Student: The target is the RRM domain of rat RNA-binding protein 44: FLIHVGGLCPSVSEADLRSHFQKYQVSEISIYDSNTNYRYASLACAKNSNAKMAVKEMNGVEINGKSVNVRLVKI

The starting minibinder is: MRAIKRIIKKILKELKKNKPKKTLRLAKKLVKLGKKEGFSKQQISRHKEFVKLVKKWSKGGKFSKKEIRKLRMMAQQLLIVVEDMINMQ

Computed backbone of the complex, before any changes:
């Protein structure tokens, strides 16, 4: 299962994401810049229930002062 | 950016129909339009990775269930990225 985390402040590191999302037992974390103004990440999660909980609890939360967009990537 | 969203939606449609040749054509178009829209080299590389997988897996004439799941996951995240970028405008 894949979690999308968008709208990341440029200061957000992989370690920051791992710390905030550790409760949901995420594995691979990858950070991307689609252009100069949009940073997002892909977070791998083995359990659907953990991925759904991460979306519910983390969507709209501020990381380094900026609200993130957390979505489950639908298959 | 709306043209890219439209292409990704078409890709998802052709994946549901399991049409590898049409999917490949659309994936290549996604890369070309992404360059024109000013996506980063990193993002274009992700689009090119998608093309590489579609091309590799299209040689059998049909995608397997496992291949469809992977390709749909990749395309769905690209759609979310593009939708977010449109909403920022």
């Amino acid at each position: 299962f894949l979690i999308h985390v968008g709208g990341l402040c440029p200061s957000v590191s992989e370690a920051d994401l791992r710390s905030h999302f550790q409760k949901y037992q995420v594995s691979e974390i990858s950070i991307y810049d689609s252009n100069t103004n949009y940073r997002y990440a892909s977070l791998a999660c083995a359990k659907n229930s953990n991925a759904k909980m991460a979306v519910k609890e983390m969507n709209g939360v501020e990381i380094n002062g900026k609200s993130v967009n957390v979505r489950l990537v639908k298959i | 950016m709306r043209a890219i969203k439209r292409i990704i939606k078409k890709i998802l449609k052709e994946l549901k129909k399991n049409k590898p040749k049409k999917t490949l054509r659309l994936a290549k178009k996604l890369v070309k339009l992404g360059k024109k829209e000013g996506f980063s080299k990193q993002q274009i590389s992700r689009h090119k990775e998608f093309v590489k997988l579609v091309k590799k897996w299209s040689k059998g004439g049909k995608f397997s269930k496992k291949e469809i799941r992977k390709l749909r996951m990749m395309a769905q995240q690209l759609l979310i990225v593009v939708e977010d970028m449109i909403n920022m405008q």

Tutor: Every structure and outcome here comes from a computer prediction of the interface, not from a laboratory measurement.

Student: What does Gln43Met/Gln77Tyr do in round one?

Tutor: The binder's Gln43, in helix 3, touches the target's Ser34 and Tyr40, hydrogen-bonding to the latter. Gln77, in helix 4, bonds to the target's His4 and Ser42 and touches Val73. Predicted affinity falls sharply, so the starting design remains the template, the design we build on. Met43 loses Tyr40, while Tyr77 makes wider contact but drops the Ser42 bond. Either substitution could be responsible.

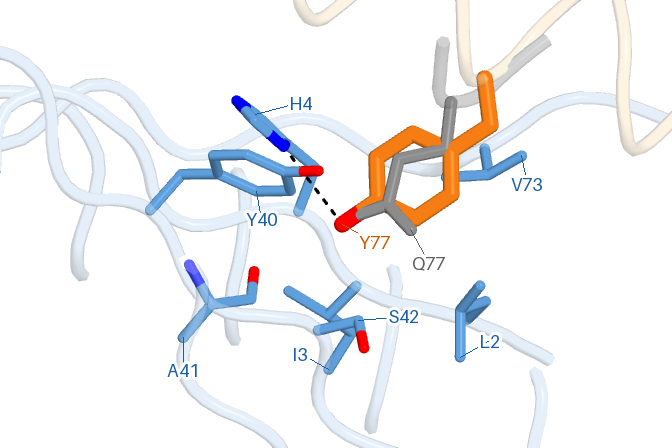
Gln77Tyr near the target's Leu2, His4, Ser42 and Val73, with the old side chain gray, the new one orange and target residues blue. Only one of the repeated predictions is pictured each time, with dashes for its possible hydrogen bonds; a bond that most other predictions lack is treated as absent in the text.

Student: What about Gln42Leu?

Tutor: This helix 3 glutamine hydrogen-bonds to the target backbone at Ile31 and Asp33 and rests against Tyr32. The variant scores below the template. Leucine keeps the Tyr32 contact, but its hydrocarbon side chain cannot bond to the strand, which probably explains the loss.

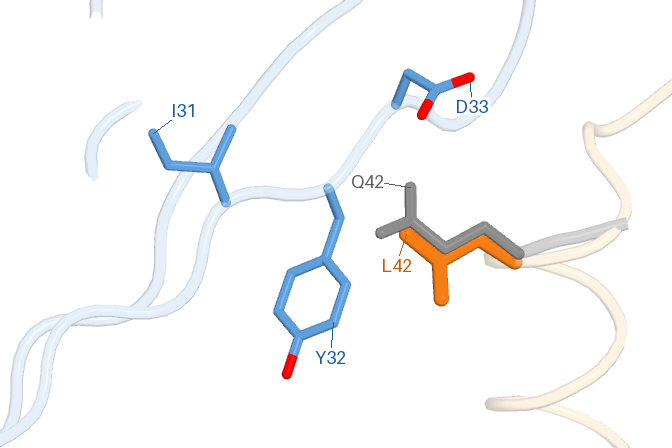
Gln42Leu beside the target's Ile31, Tyr32 and Asp33.

Student: And Asp84Glu?

Tutor: Asp84, in helix 4, hydrogen-bonds to the target's His4, Tyr38 and Asn69 and leans on Tyr38. Predicted affinity is about level, and the template stays. Glutamate preserves those bonds and adds packing against His4 and Asn69, so the site seems to have room for a longer acid.

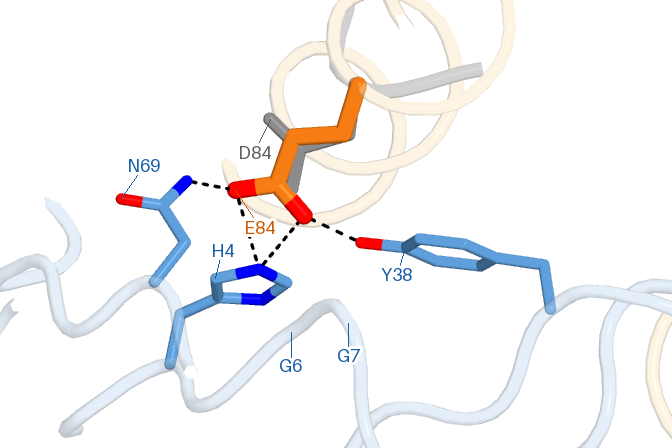
Asp84Glu among the target's His4, Tyr38 and Asn69.

Student: What happens with Gln77Leu?

Tutor: This replaces the glutamine that bonds to the target's His4 and Ser42. It is expected to reduce affinity. Leucine only grazes those residues, Leu2 and Val73, apparently giving up polar contacts without gaining a snug fit.

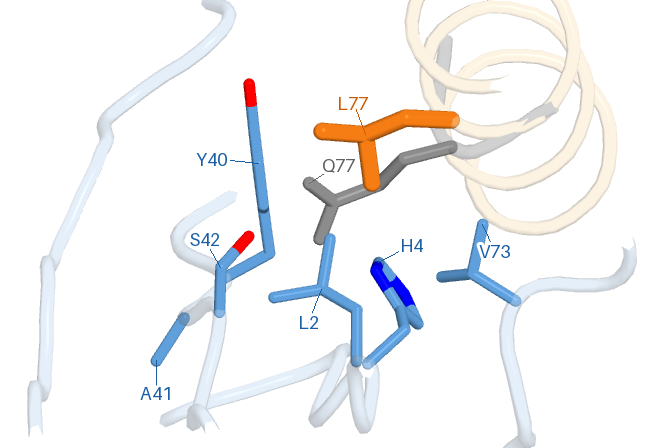
Gln77Leu facing the target's Leu2, His4, Ser42 and Val73.

Student: How does Ile80Ser fare?

Tutor: Ile80, in helix 4, lies against the target's His4, Arg71 and Val73. Predicted affinity falls. Serine reaches only His4, and is probably too small and polar to cover this patch of the sheet.

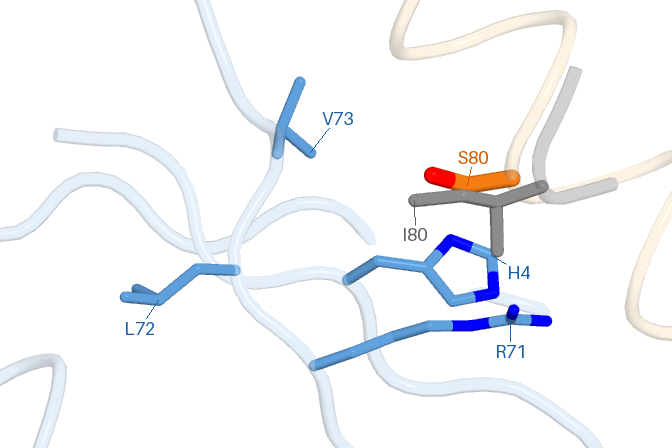
Ile80Ser opposite the target's His4, Arg71 and Val73.

Student: And serine elsewhere, with Asp84Ser?

Tutor: That removes the acid bonded to the target's His4, Tyr38 and Asn69. The variant scores on a par with the template and is not adopted. Serine loses the His4 bond, but its hydroxyl still engages Tyr38 and Asn69, suggesting that negative charge is optional here.

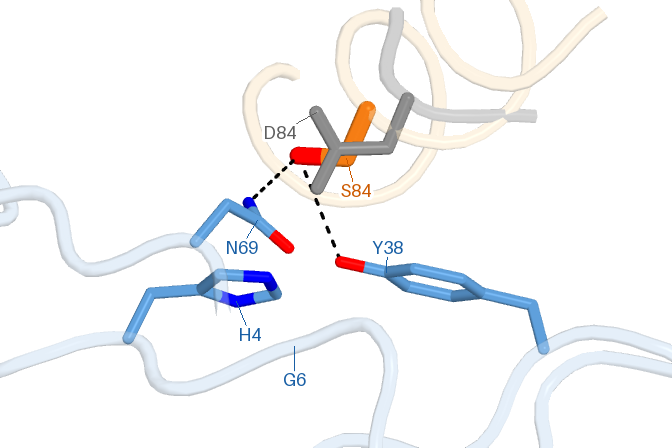
Asp84Ser near the target's His4, Tyr38 and Asn69.

Student: What comes of Phe39His/Ile80Val?

Tutor: Phe39, in a binder loop, rests on the target's Ser34, while Ile80 covers His4, Arg71 and Val73. The pair scores below the template. Histidine scarcely meets Ser34, and valine falls short of Val73. Both lose packing, so neither can be singled out.

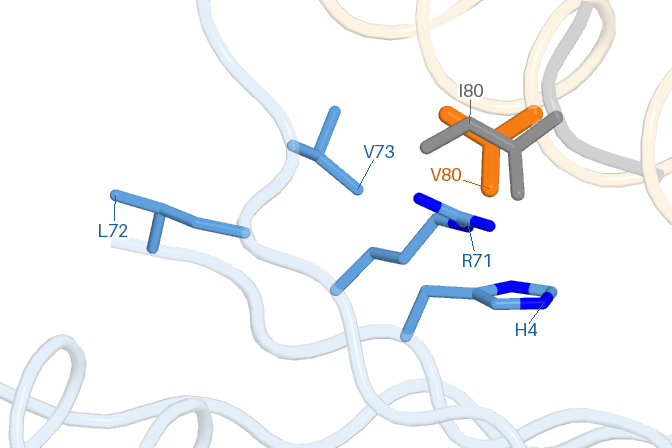
Ile80Val with the target's His4, Arg71 and Val73.

Student: What about Val81Ala?

Tutor: Val81, in helix 4, sits against the target's Tyr38 and Tyr40. Predicted affinity falls. Alanine touches only Tyr40, so valine's branched side chain likely matters for spanning the aromatic rings.

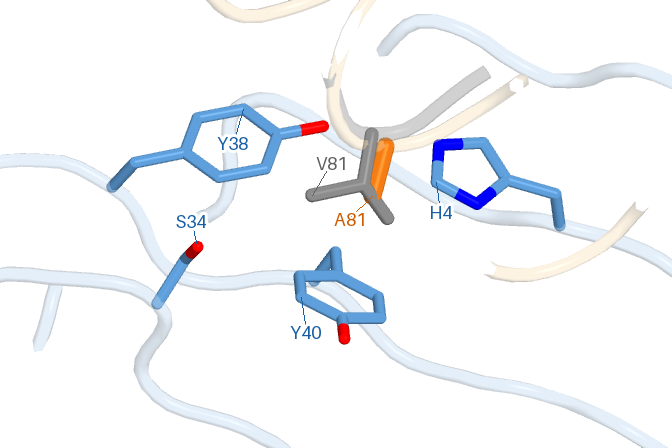
Val81Ala beside the target's Tyr38 and Tyr40.

Student: How about Gln77Glu?

Tutor: The amide bonded to the target's His4 and Ser42 becomes an acid of similar shape. Predicted affinity holds roughly steady, and the template is unchanged. Glutamate loses the His4 bond but keeps the Ser42 bond and the Val73 contact. Since leucine keeps neither bond, the one to Ser42 may matter more.

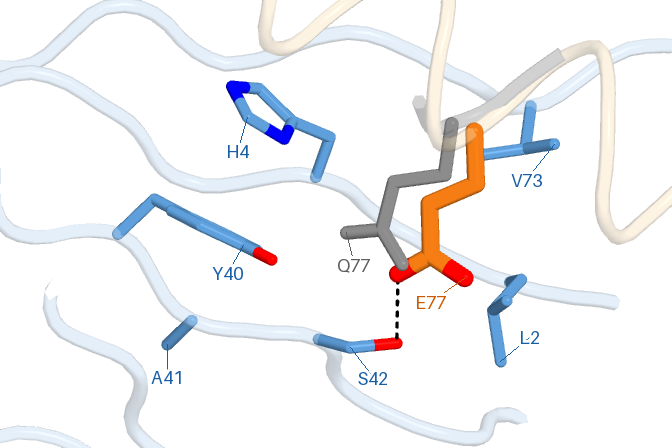
Gln77Glu facing the target's His4, Ser42 and Val73.

Student: What does Arg69Pro do?

Tutor: The binder's Arg69, in helix 4, touches Ile75 at the end of the target chain. The variant scores about the same as the template, which stays. Proline makes no lasting contact with the target, so the arginine's contact seems dispensable.

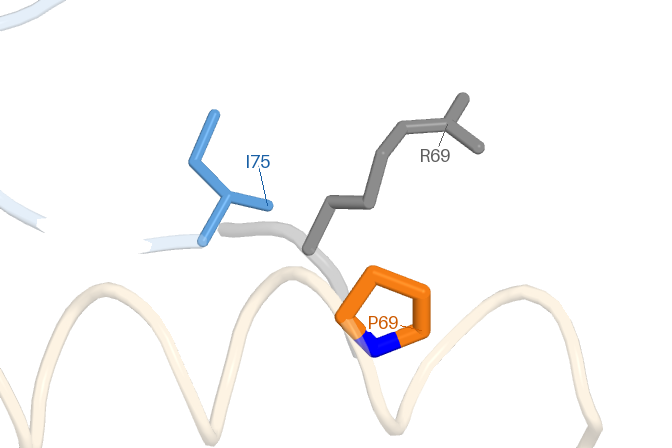
Arg69Pro and the target's Ile75.

Student: And Ile80Phe/Met85Lys?

Tutor: Ile80 covers the target's His4, Arg71 and Val73, and Met85, further along helix 4, touches Ser34, Asn35 and Tyr38. Together the substitutions are expected to reduce affinity. Phe80 adds contact with Leu72, and its backbone bonds to Arg71. Lys85 bonds to Ser34 and keeps Tyr38 but loses Asn35. Placing a charge where methionine packed may be costly, though this pair cannot establish that.

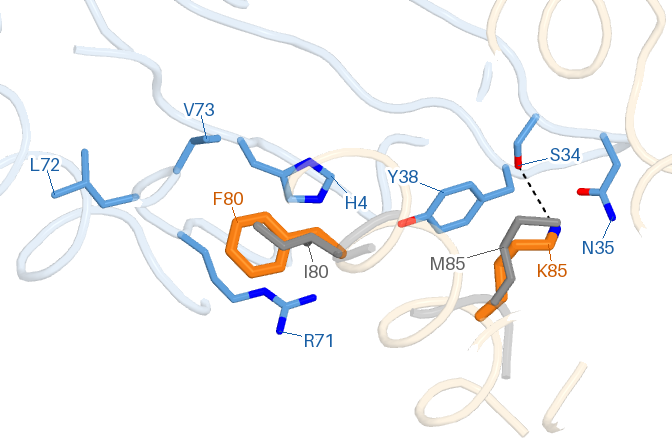
Ile80Phe/Met85Lys with the target's His4, Ser34, Tyr38, Arg71 and Val73.

Student: What if the pair is Gln76Lys/Ile80Phe?

Tutor: Gln76, in helix 4, only brushes the target's Val73 and Lys74, beside the patch that Ile80 covers. Predicted affinity hardly moves, so the template stands. Lys76 bonds to the backbone of Lys74, while Phe80 keeps isoleucine's partners and again bonds to Arg71 through its backbone. That points toward Lys85 as the previous round's problem, unless Lys76 is offsetting a cost of phenylalanine.

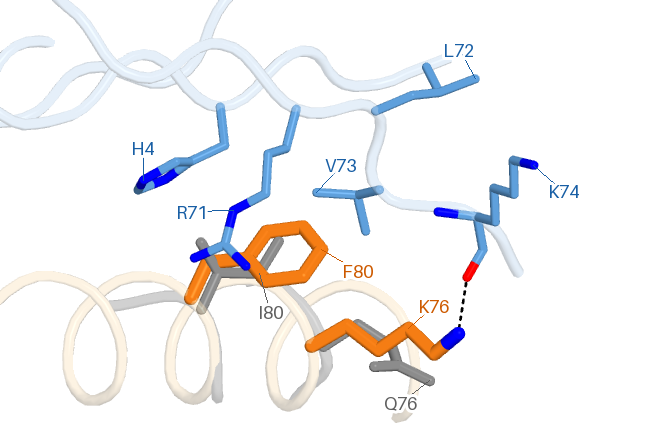
Gln76Lys/Ile80Phe near the target's His4, Arg71, Val73 and Lys74.

Student: What happens with Ser40Asp/Met73Ser?

Tutor: The binder's Ser40, in a loop, bonds to the target backbone at Asp33 and pairs backbone to backbone with Ser34. Met73, in helix 4, touches the target's Leu2. Predicted affinity falls. Asp40 keeps the backbone pairing but loses the Asp33 bond, and Ser73 hardly reaches Leu2. The binder's Gln77 also loses its bonds to His4 and Ser42. Either substitution could contribute.

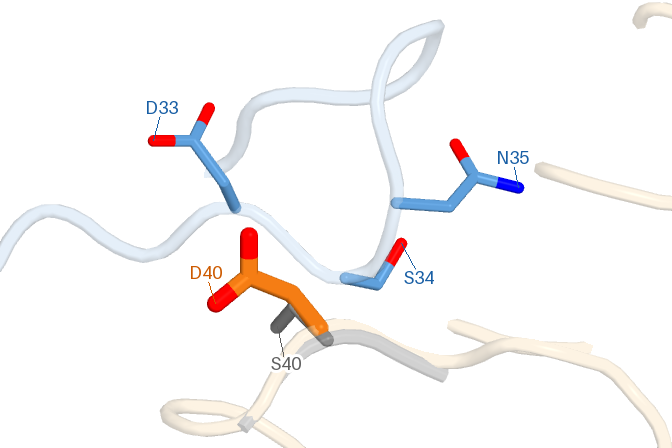
Ser40Asp beside the target's Asp33, Ser34 and Asn35.

Student: How does Gln43Val do?

Tutor: Gln43 touches the target's Ser34 and Tyr40 and bonds to Tyr40. The variant scores below the template. Valine touches both but cannot make that bond, and the binder's Gln42 and Gln77 lose hydrogen bonds too. Packing alone seems insufficient here.

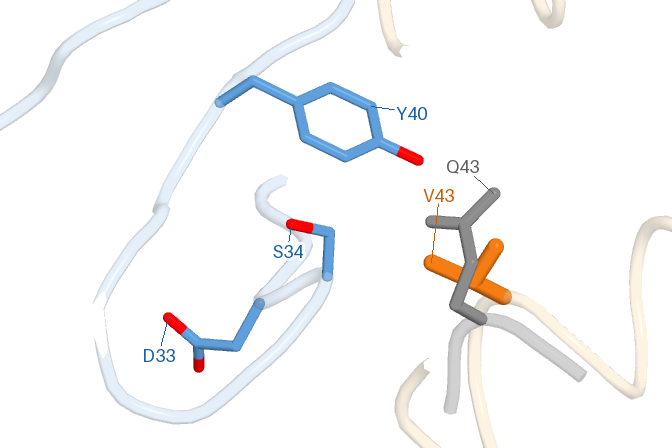
Gln43Val near the target's Ser34 and Tyr40.

Student: And Gln43Asn/Asp84Thr?

Tutor: These replace the glutamine bonded to the target's Tyr40 and the aspartate bonded to His4, Tyr38 and Asn69. Predicted affinity falls steeply. The prediction gives no reliable placement for the binder, so there are no contacts to explain the result.

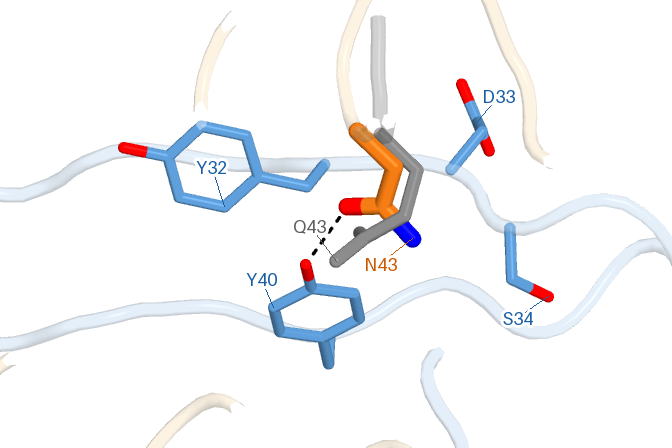
Gln43Asn with the target's Tyr32, Asp33, Ser34 and Tyr40.

Student: What about Gln43Asn alone?

Tutor: This shortens the side chain that meets the target's Ser34 and Tyr40. It is expected to reduce affinity, though less than the pair. Asparagine still bonds to Tyr40 but no longer packs against it. Taken with valine, this suggests the position needs both glutamine's reach and its polar tip. Thr84 apparently adds to the loss in the pair, although it is untested alone.

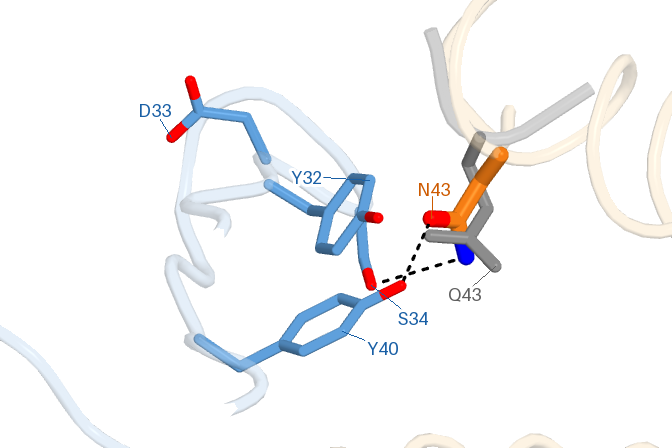
Gln43Asn opposite the target's Ser34 and Tyr40.

Student: What does Arg72Met/Asp84Glu give?

Tutor: Arg72, in helix 4, makes only glancing contact with the target's Ile75, and Asp84 bonds to His4, Tyr38 and Asn69. Predicted affinity rises, and this variant becomes the template. Met72 settles against Ile75, a suitable nonpolar partner. Glu84 keeps the bonds and forms a salt bridge with the target's Arg71. Since Asp84Glu alone changed little, the gain probably comes from Met72 or from the combination.

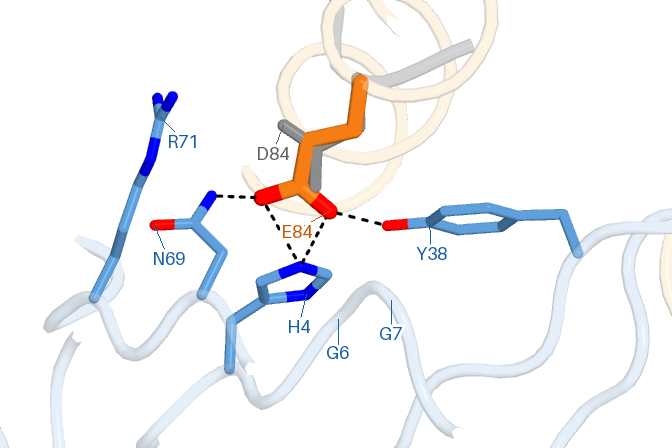
Asp84Glu among the target's His4, Tyr38, Asn69 and Arg71.

Student: And Arg46Leu on that template?

Tutor: Arg46, in helix 3, lies against the target's Tyr32 and hydrogen-bonds to Tyr40. The variant scores above the template and replaces it. Leucine keeps the Tyr32 contact and gives up the bond. The contacts alone do not explain the gain, but a nonpolar side chain may suit the ring while avoiding the cost of partly burying a charge.

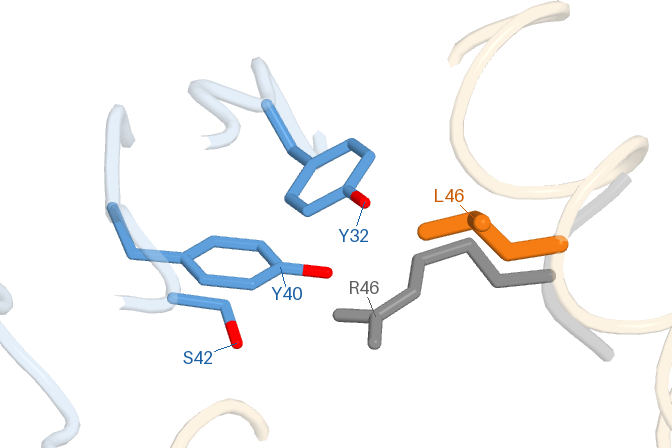
Arg46Leu near the target's Tyr32 and Tyr40.

Student: Which design is best overall?

Tutor: The one carrying Arg46Leu/Arg72Met/Asp84Glu, whose predicted affinity is far above that of the start. Its interface is confidently modelled, although the salt bridge to the target's Arg71 does not persist.

Its sequence is: MRAIKRIIKKILKELKKNKPKKTLRLAKKLVKLGKKEGFSKQQISLHKEFVKLVKKWSKGGKFSKKEIRKLMMMAQQLLIVVEEMINMQ

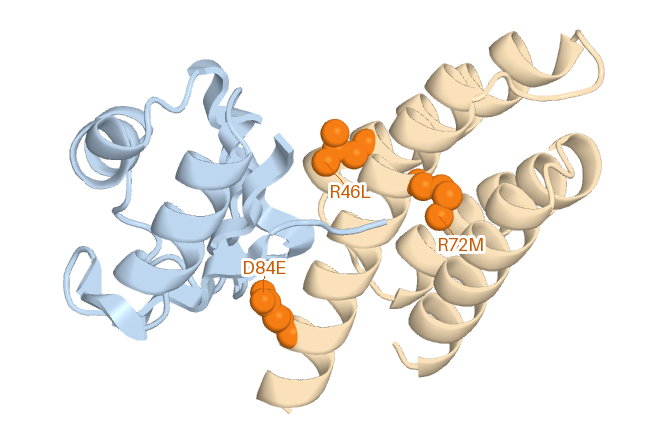
The final complex, with the target pale blue, the binder pale orange and the side chains that differ from the start as orange spheres.

Student: So what does this target want from a binder?

Tutor: The predictions favor a mix of precise hydrogen bonds and nonpolar packing across its sheet. On binder helix 3, they favor Gln42 for the target backbone at Ile31 and Asp33, Gln43 for Tyr40, and leucine over arginine at 46 for Tyr32.

On helix 4, position 77 suits glutamine or glutamate reaching the target's Ser42. Position 80 suits a sizeable hydrophobic side chain over His4 and Val73, and Val81 spans Tyr38 and Tyr40. Position 84 accepts aspartate, glutamate or serine bonding to Tyr38 and Asn69. Met72 against the target's Ile75 is favored, at least alongside Glu84.

The predictions argue against nonpolar replacements for the binder's Gln42, Gln43 and Gln77, and against shortening Gln43 or trimming positions 80 and 81 to small residues. Keeping its Phe39, Ser40, Met73 and Met85 is prudent, though the evidence for each comes only from paired substitutions.